Nanobody mutations against a DUF1127 protein

The target is a DUF1127 domain-containing protein from Rhodobacterales: MAYYNDVAQRSDLVERILGTAARLFEAAAERRAQQRIYRTTLTELNALSNRELADLGLHRSELKRVAWESAQDVAA

The starting nanobody, numbered sequentially along its chain: QVQLQESGGGLVQAGGSLRLSCAASGNLDNVLFDGWYRQAPGKEREFVASITRGGSTRYADSVKGRFTISRDNAKNTVYLQMNSLKPEDTAVYYCAVLILSLTGDPGLQKYWGQGTQVTVSS

Co-folded model of the target and the binder:
Amino acid sequence: MAYYNDVAQRSDLVERILGTAARLFEAAAERRAQQRIYRTTLTELNALSNRELADLGLHRSELKRVAWESAQDVAA
Amino acid sequence: QVQLQESGGGLVQAGGSLRLSCAASGNLDNVLFDGWYRQAPGKEREFVASITRGGSTRYADSVKGRFTISRDNAKNTVYLQMNSLKPEDTAVYYCAVLILSLTGDPGLQKYWGQGTQVTVSS
Repeated sequence: MAYYNDVAQRSDLVERILGTAARLFEAAAERRAQQRIYRTTLTELNALSNRELADLGLHRSELKRVAWESAQDVAA
Repeated sequence: QVQLQESGGGLVQAGGSLRLSCAASGNLDNVLFDGWYRQAPGKEREFVASITRGGSTRYADSVKGRFTISRDNAKNTVYLQMNSLKPEDTAVYYCAVLILSLTGDPGLQKYWGQGTQVTVSS
């Protein structure tokens, strides 16, 4: 343990840097996935007619909120 | 696939109360919202109440102030508390969920329960 410290410390620092970069990439990918889900959901909801929305109990003014909530739950 | 089971219907006198339950099972990962709908004899199915994944609620004007929708996420169950019931509330009540399919081509899917009869006598 002791006289492998310099190699182990340098390797451990490299691993921590790579781990941090991986976590940042994963966070950015997650935010992009949330945006994709938001846009997809909103597109599908906007394609519904006013009659179809009323039958579901939705108003067109709330579709962005519904889509946003859906995208947030997937990320959580 | 999603499966919905309604319960809690029955016969009640006007002014009374009932609580309907809708237990959901299956793949619930992408549910956008849950809703209650009703169909009286000779009429089209109509919206009663809904609750979004984020907890926002809407009600038909005819039930506003008398009915309350809620969700227990731990049990995957949605409730409809019906107070001050009137004979015109008599109908088969259905729960439904709206799901966005995320596989392949995206699409909205709606699943219905079997329905539970609510009868309000005068």

All structures and effects on binding described here are computed predictions, not measurements.

Q: Round 1 makes the mutation L98E in the nanobody's CDR3. What happens?

A: The predicted effect is negative, and the starting design remains the current lead. Leu98 only grazes the target's Leu45 and Leu56, yet with glutamate there the complex cannot be modelled reliably. A likely reason is that a charge is costly beside these leucines, which offer nothing to replace the water it loses.

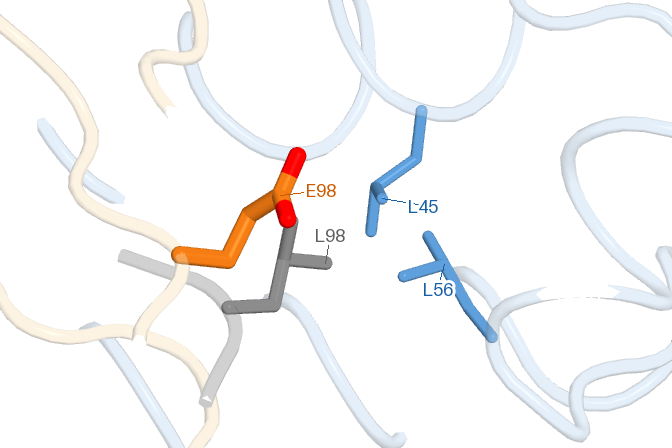
L98E beside target Leu45 and Leu56, with the old side chain in gray, the new one in orange and target residues in blue. In every panel, a dashed line is a polar contact in that particular model; a bond that most other predictions lack is treated as absent in the text.

Q: Round 2 tries L98I at the same position. How does it fare?

A: The predicted effect is neutral, so the lead stays. Ile98 rests against the target's Leu56, and the binder's Thr52 gains contact with target Glu69. Isoleucine keeps the position hydrophobic, which probably explains why it is tolerated where glutamate is not.

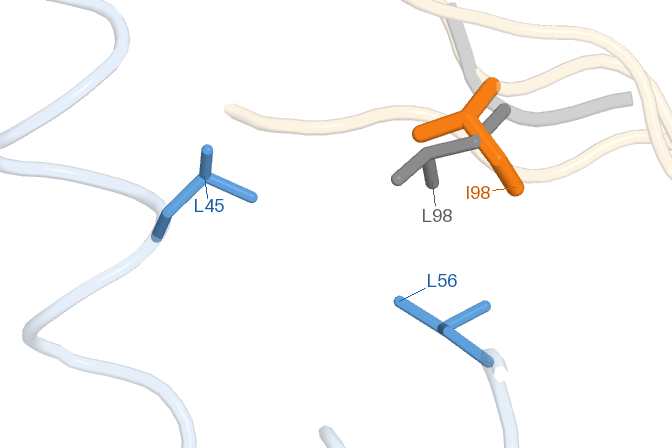
L98I with target Leu45 and Leu56.

Q: Round 3 combines S56W/R58Y/G107S, spanning CDR2 and CDR3. What is the result?

A: Predicted binding is about the same, and the set is not kept. Ser56 has a hydrogen bond to the target's Arg65, whereas Trp56 lies against that arginine and bonds to Glu69. Arg58 has a salt bridge to target Glu62 and a hydrogen bond to the Gly57 backbone, which Tyr58 trades for packing against Leu58 and Glu62. Ser107, like the glycine, only brushes target Glu44.

Elsewhere, the binder's Pro106 meets that glutamate, and its Tyr37 leaves target Leu56 to bond with the Asp55 backbone. Gains and losses may cancel, but the mutations cannot be judged separately.

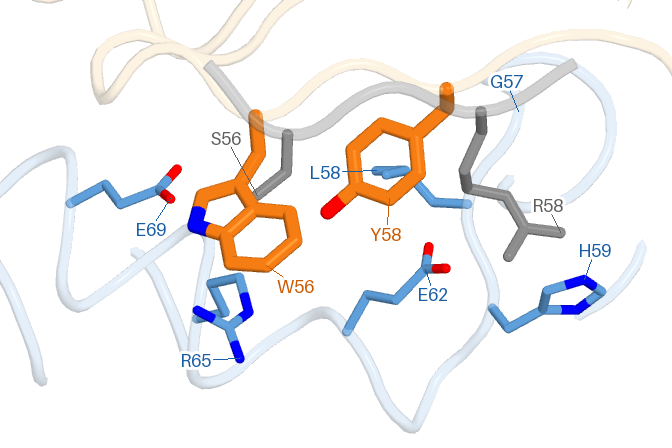
S56W and R58Y with target Gly57, Leu58, Glu62, Arg65 and Glu69.

Q: What does S56T, in CDR2, do in round 4?

A: It has no clear predicted effect and is set aside. Threonine exchanges serine's hydrogen bond to target Arg65 for one to Glu69, while leaning against Arg65. The binder's Leu98 also settles against target Leu56. Position 56 seems able to use either charged neighbour about equally well.

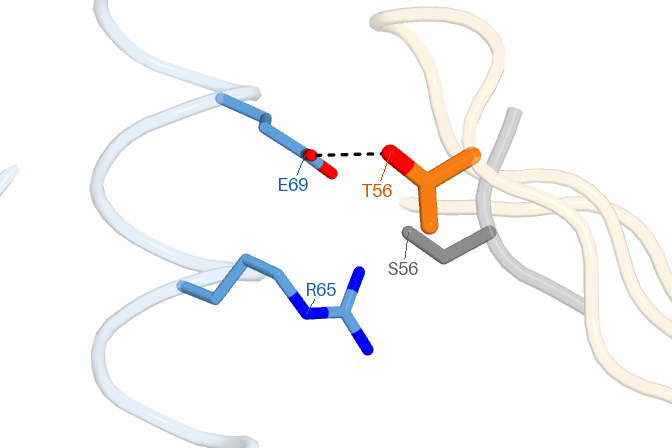
S56T with target Arg65 and Glu69.

Q: Round 5 introduces P106H in CDR3. How does it compare with the current lead?

A: The two are predicted to be about level, so the lead is retained. Pro106 only skims the target's Thr40 and Glu44, and histidine makes no consistent contact. There appears to be little at this position to lose.

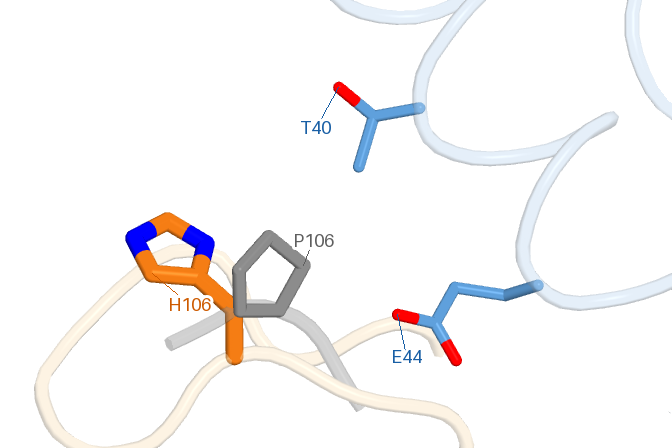
P106H near target Thr40 and Glu44.

Q: In round 6, CDR2 receives R53S. What follows?

A: The predicted effect is again neutral, and the mutation is dropped. Arg53 lies against the target's Asp73 and forms a salt bridge with it, while serine hydrogen-bonds to the backbone of Ser70. Either the new bond compensates or the salt bridge is worth little, as is common for ion pairs exposed to water.

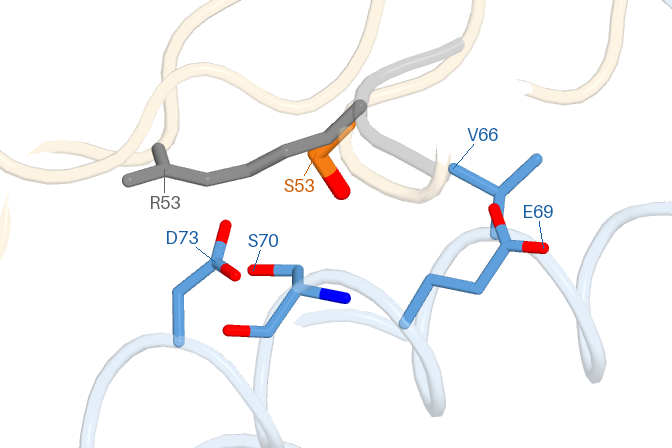
R53S with target Glu69, Ser70 and Asp73.

Q: Round 7 tests N30V in CDR1. What is the outcome?

A: The prediction hardly moves, and the lead is unchanged. Asn30 is just within reach of the target's Val74, whereas valine nestles against both Val74 and Ile37. The match is chemically sensible, and the contacts do not explain why it brings no gain.

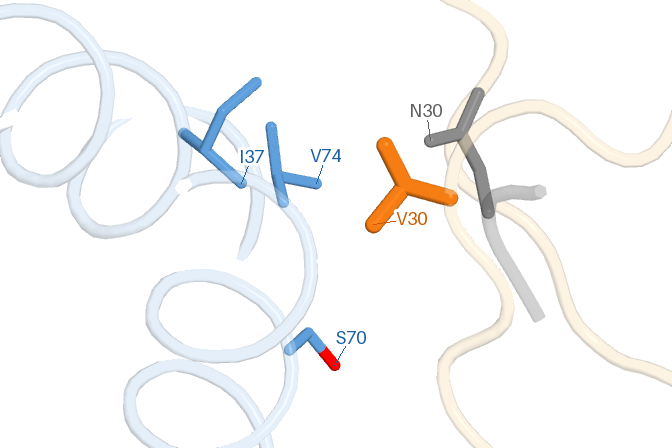
N30V with target Ile37, Ser70 and Val74.

Q: Round 8 brings together T52K/R53Q in CDR2 and L108D in CDR3. How does this set do?

A: Its predicted effect is negative, and it is discarded. In the lead, Thr52 hydrogen-bonds to target Glu69, Arg53 pairs with Asp73, and Leu108 sits against the target's Glu44, Leu45 and Leu48. The mutant has no dependable modelled arrangement. Aspartate beside two leucines and a like charge is a plausible cause, as is a long lysine replacing a compact threonine, but neither is isolated.

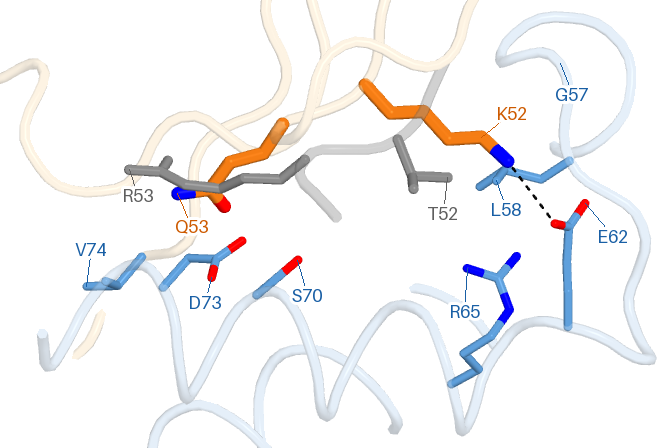
T52K and R53Q with target residues including Glu62, Arg65, Ser70 and Asp73.

Q: What comes of L108Y on its own in round 9?

A: The predicted effect is negative, so Leu108 stays. Leucine fits against the target's Glu44, Leu45 and Leu48, but with tyrosine the nanobody cannot be placed with confidence. The rigid ring and its hydroxyl may be too bulky or too polar here. Together with the aspartate variant, this suggests a preference for a medium-sized aliphatic side chain.

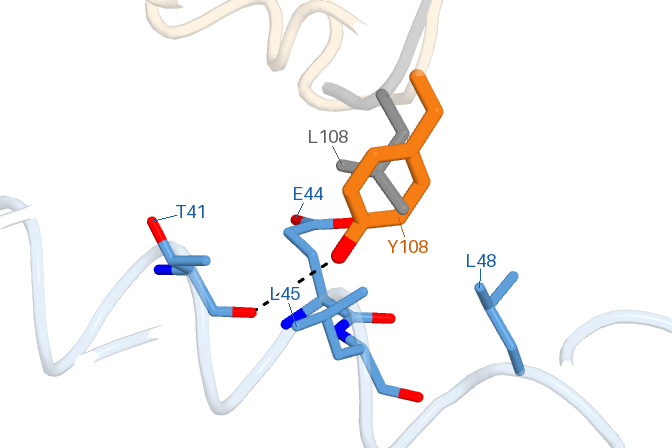
L108Y with target Thr41, Glu44, Leu45 and Leu48.

Q: Round 10 makes L32I in CDR1. What happens?

A: The predicted effect is positive, and this design becomes the current lead. Leu32 contacts the target's Thr41, and isoleucine keeps that contact while also reaching Ser70. The two side chains are the same size, so shape is the likely cause: branching nearer the backbone seems to help isoleucine span these two helical parts of the target.

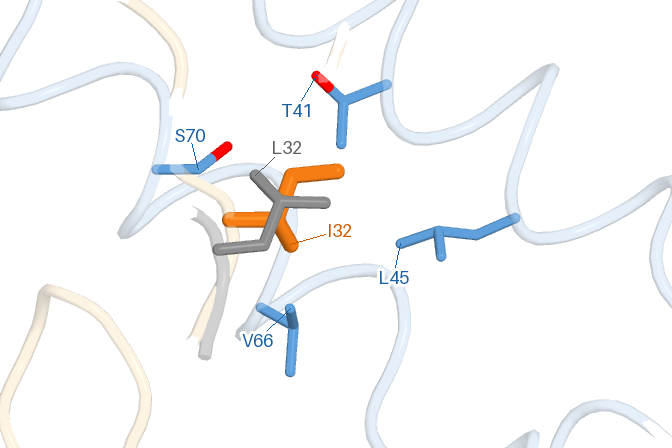
L32I with target Thr41, Leu45, Val66 and Ser70.

Q: Round 11 adds R53P to the current lead. How does it fare?

A: No real change is predicted, and the lead keeps its arginine. Arg53 here touches target Ser70 and forms its salt bridge with Asp73. Proline simply rests against Asp73, while the binder's Thr52 gains packing with Glu69. As with serine in round 6, the positive charge appears dispensable.

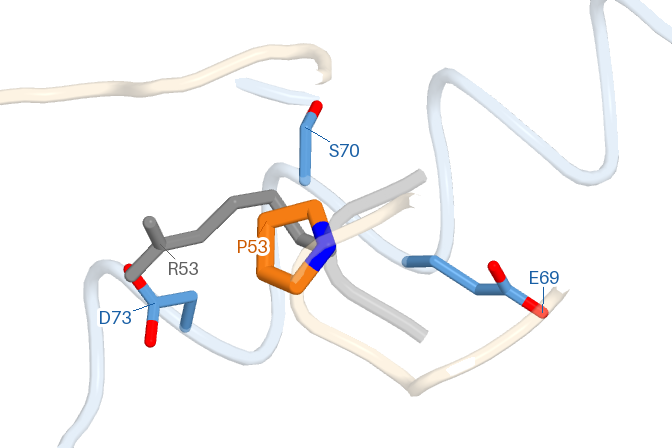
R53P with target Glu69, Ser70 and Asp73.

Q: Round 12 returns to CDR1 with I32M. What is the result?

A: The predicted effect is strongly negative, and Ile32 is retained. Isoleucine bridges the target's Thr41 and Ser70, whereas the methionine design yields no trustworthy complex. Leucine, isoleucine and methionine are all hydrophobic, so that property is evidently not enough. The site probably favors a compact, branched side chain over a long, flexible one.

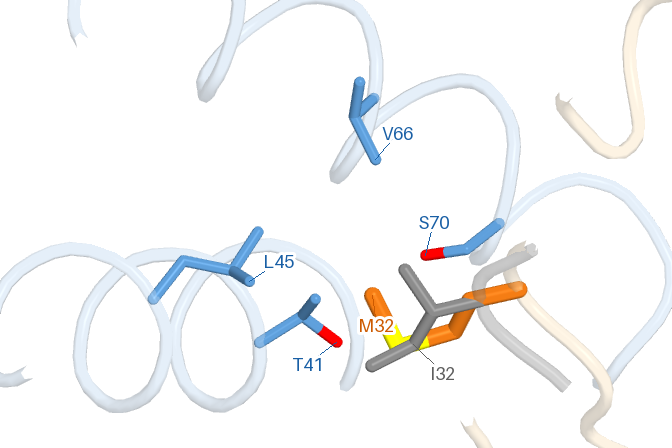
I32M with target Thr41, Leu45, Val66 and Ser70.

Q: What does N30L, also in CDR1, do in round 13?

A: Its predicted effect is negligible, and it is not carried forward. Asn30 lightly touches the target's Ile37 and Val74, and leucine makes firmer contact with Ile37. Meanwhile target Leu56 gains contact with the binder's Leu98 and loses it with Phe33. Neither hydrophobic residue tried at position 30 helps, suggesting that it matters little.

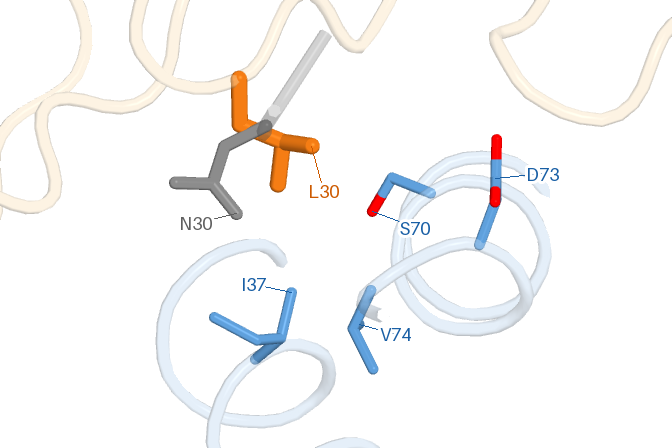
N30L with target Ile37, Ser70, Asp73 and Val74.

Q: Round 14 changes CDR3 with L98K/L100V/L102T. How does it compare?

A: A large negative effect is predicted, and the lead stands. In the lead, Leu98 lies near the target's Leu45 and Leu56, Leu100 covers Thr40 and Thr41, and Leu102 meets Ile37. The mutant's placement is too uncertain to assign contacts. Lys98 may repeat the charge problem suspected in round 1, and the smaller valine and threonine offer less hydrophobic surface, but their shares of the loss are unknown.

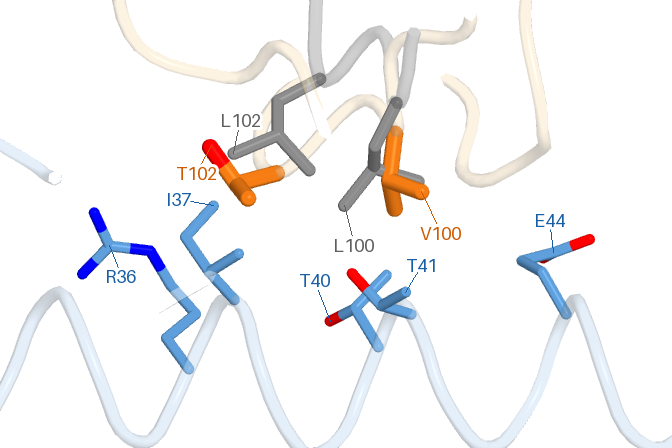
L100V and L102T with target Arg36, Ile37, Thr40, Thr41 and Glu44.

Q: Round 15 tries R58Q in CDR2. What follows?

A: The predicted effect is negative, so Arg58 stays. Arginine lies along the target's Glu62, forms a salt bridge with it and hydrogen-bonds to the Gly57 backbone. Glutamine manages only a hydrogen bond to Glu62. Lost charge may not be the whole explanation, since uncharged tyrosine is tolerated in round 3. Tyrosine supplies packing that glutamine lacks, although its companion mutations could also be compensating.

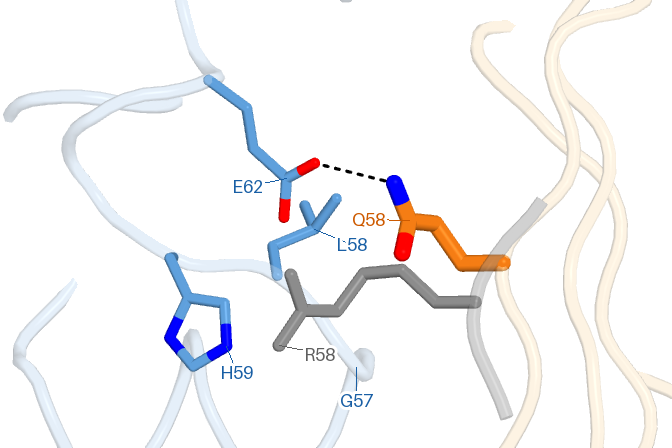
R58Q with target Gly57, Leu58, His59 and Glu62.

Q: In round 16 the mutation is G54V, in CDR2. What is the outcome?

A: This mutation has a positive predicted effect and joins L32I in the new lead. Gly54 makes only slight contact with the target's Glu69. Valine sits against both Glu69 and Gln72, and the binder's Thr52 also comes to lie against Glu69. Those target residues have polar tips but hydrocarbon stems, which probably give valine a useful surface to cover.

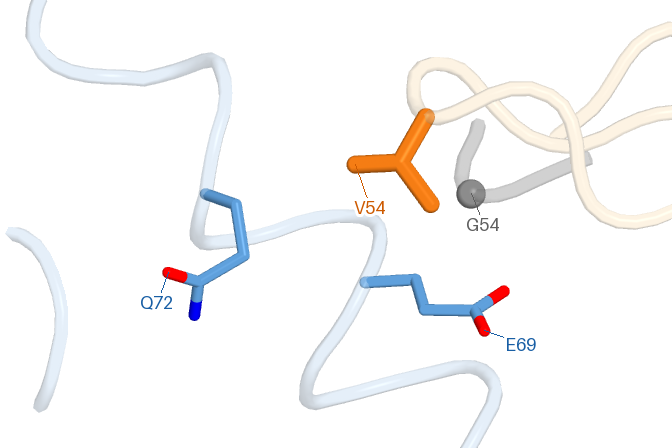
G54V with target Glu69 and Gln72.

Q: Round 17 combines R53P in CDR2 with D105P/K110L in CDR3. What happens?

A: The predicted effect is positive, and all three mutations are carried forward. Pro53 gives up arginine's contact and salt bridge with target Asp73 and rests against Ser70. Position 105 has no consistent target contact as either aspartate or proline, though neighbouring Pro106 now meets target Thr40. Leu110 lies against target Leu56, as the lysine does in the previous lead.

Leucine may suit that hydrophobic partner better, and the prolines may stiffen their loops. R53P alone is neutral on an earlier lead, which hints at the CDR3 changes, but no single mutation can be credited.

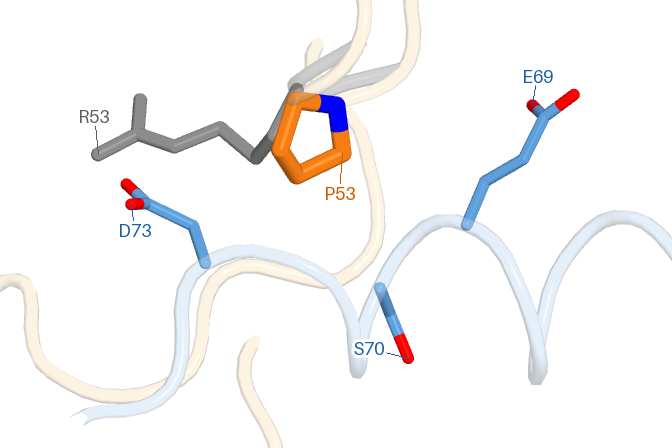
R53P with target Glu69, Ser70 and Asp73.

The best design overall carries L32I/R53P/G54V/D105P/K110L. It has a confidently modelled interface and is predicted to bind far better than the start. Its sequence is: QVQLQESGGGLVQAGGSLRLSCAASGNLDNVIFDGWYRQAPGKEREFVASITPVGSTRYADSVKGRFTISRDNAKNTVYLQMNSLKPEDTAVYYCAVLILSLTGPPGLQLYWGQGTQVTVSS

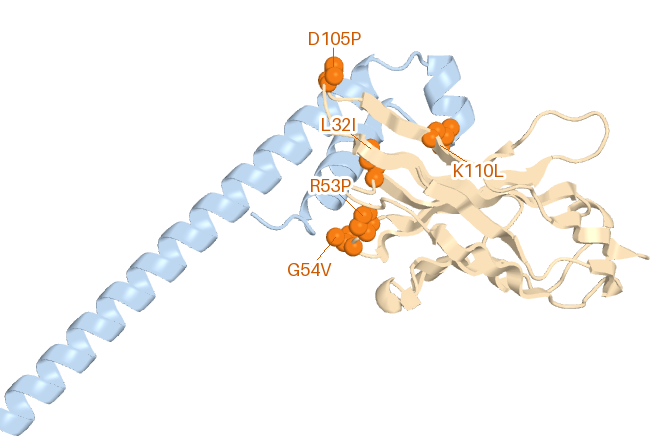
The whole final complex, with the target in pale blue, the binder in pale orange and the side chains that differ from the start as orange spheres.

For this target, the predictions favor aliphatic side chains along CDR3: Leu100 and Leu102 over the helix bearing target Ile37, Thr40 and Thr41, Leu108 against target Glu44, Leu45 and Leu48, and Leu110 against target Leu56. Nearby, binder position 98 accepts leucine or isoleucine. In CDR1, the preferred residue at 32 is isoleucine, spanning target Thr41 and Ser70.

In CDR2, the predictions favor valine at 54 against target Glu69 and Gln72, flanked by Thr52 and Ser56 as hydrogen-bond donors to Glu69. Arg58 suits the target's Glu62 and Gly57 backbone. The binder's Phe33, Tyr37 and Phe47 cover the target's Leu56 to Leu58 stretch, and its Glu44 pairs with target Arg51, although none of these four is tested by mutation. Binder positions 30, 53, 56 and 106 appear more forgiving.

The predictions argue against a charge at binder position 98, methionine at 32, tyrosine at 108 and glutamine at 58. On the weaker evidence of combined mutations, they also discourage aspartate at 108, lysine at 52 and smaller side chains at 100 and 102.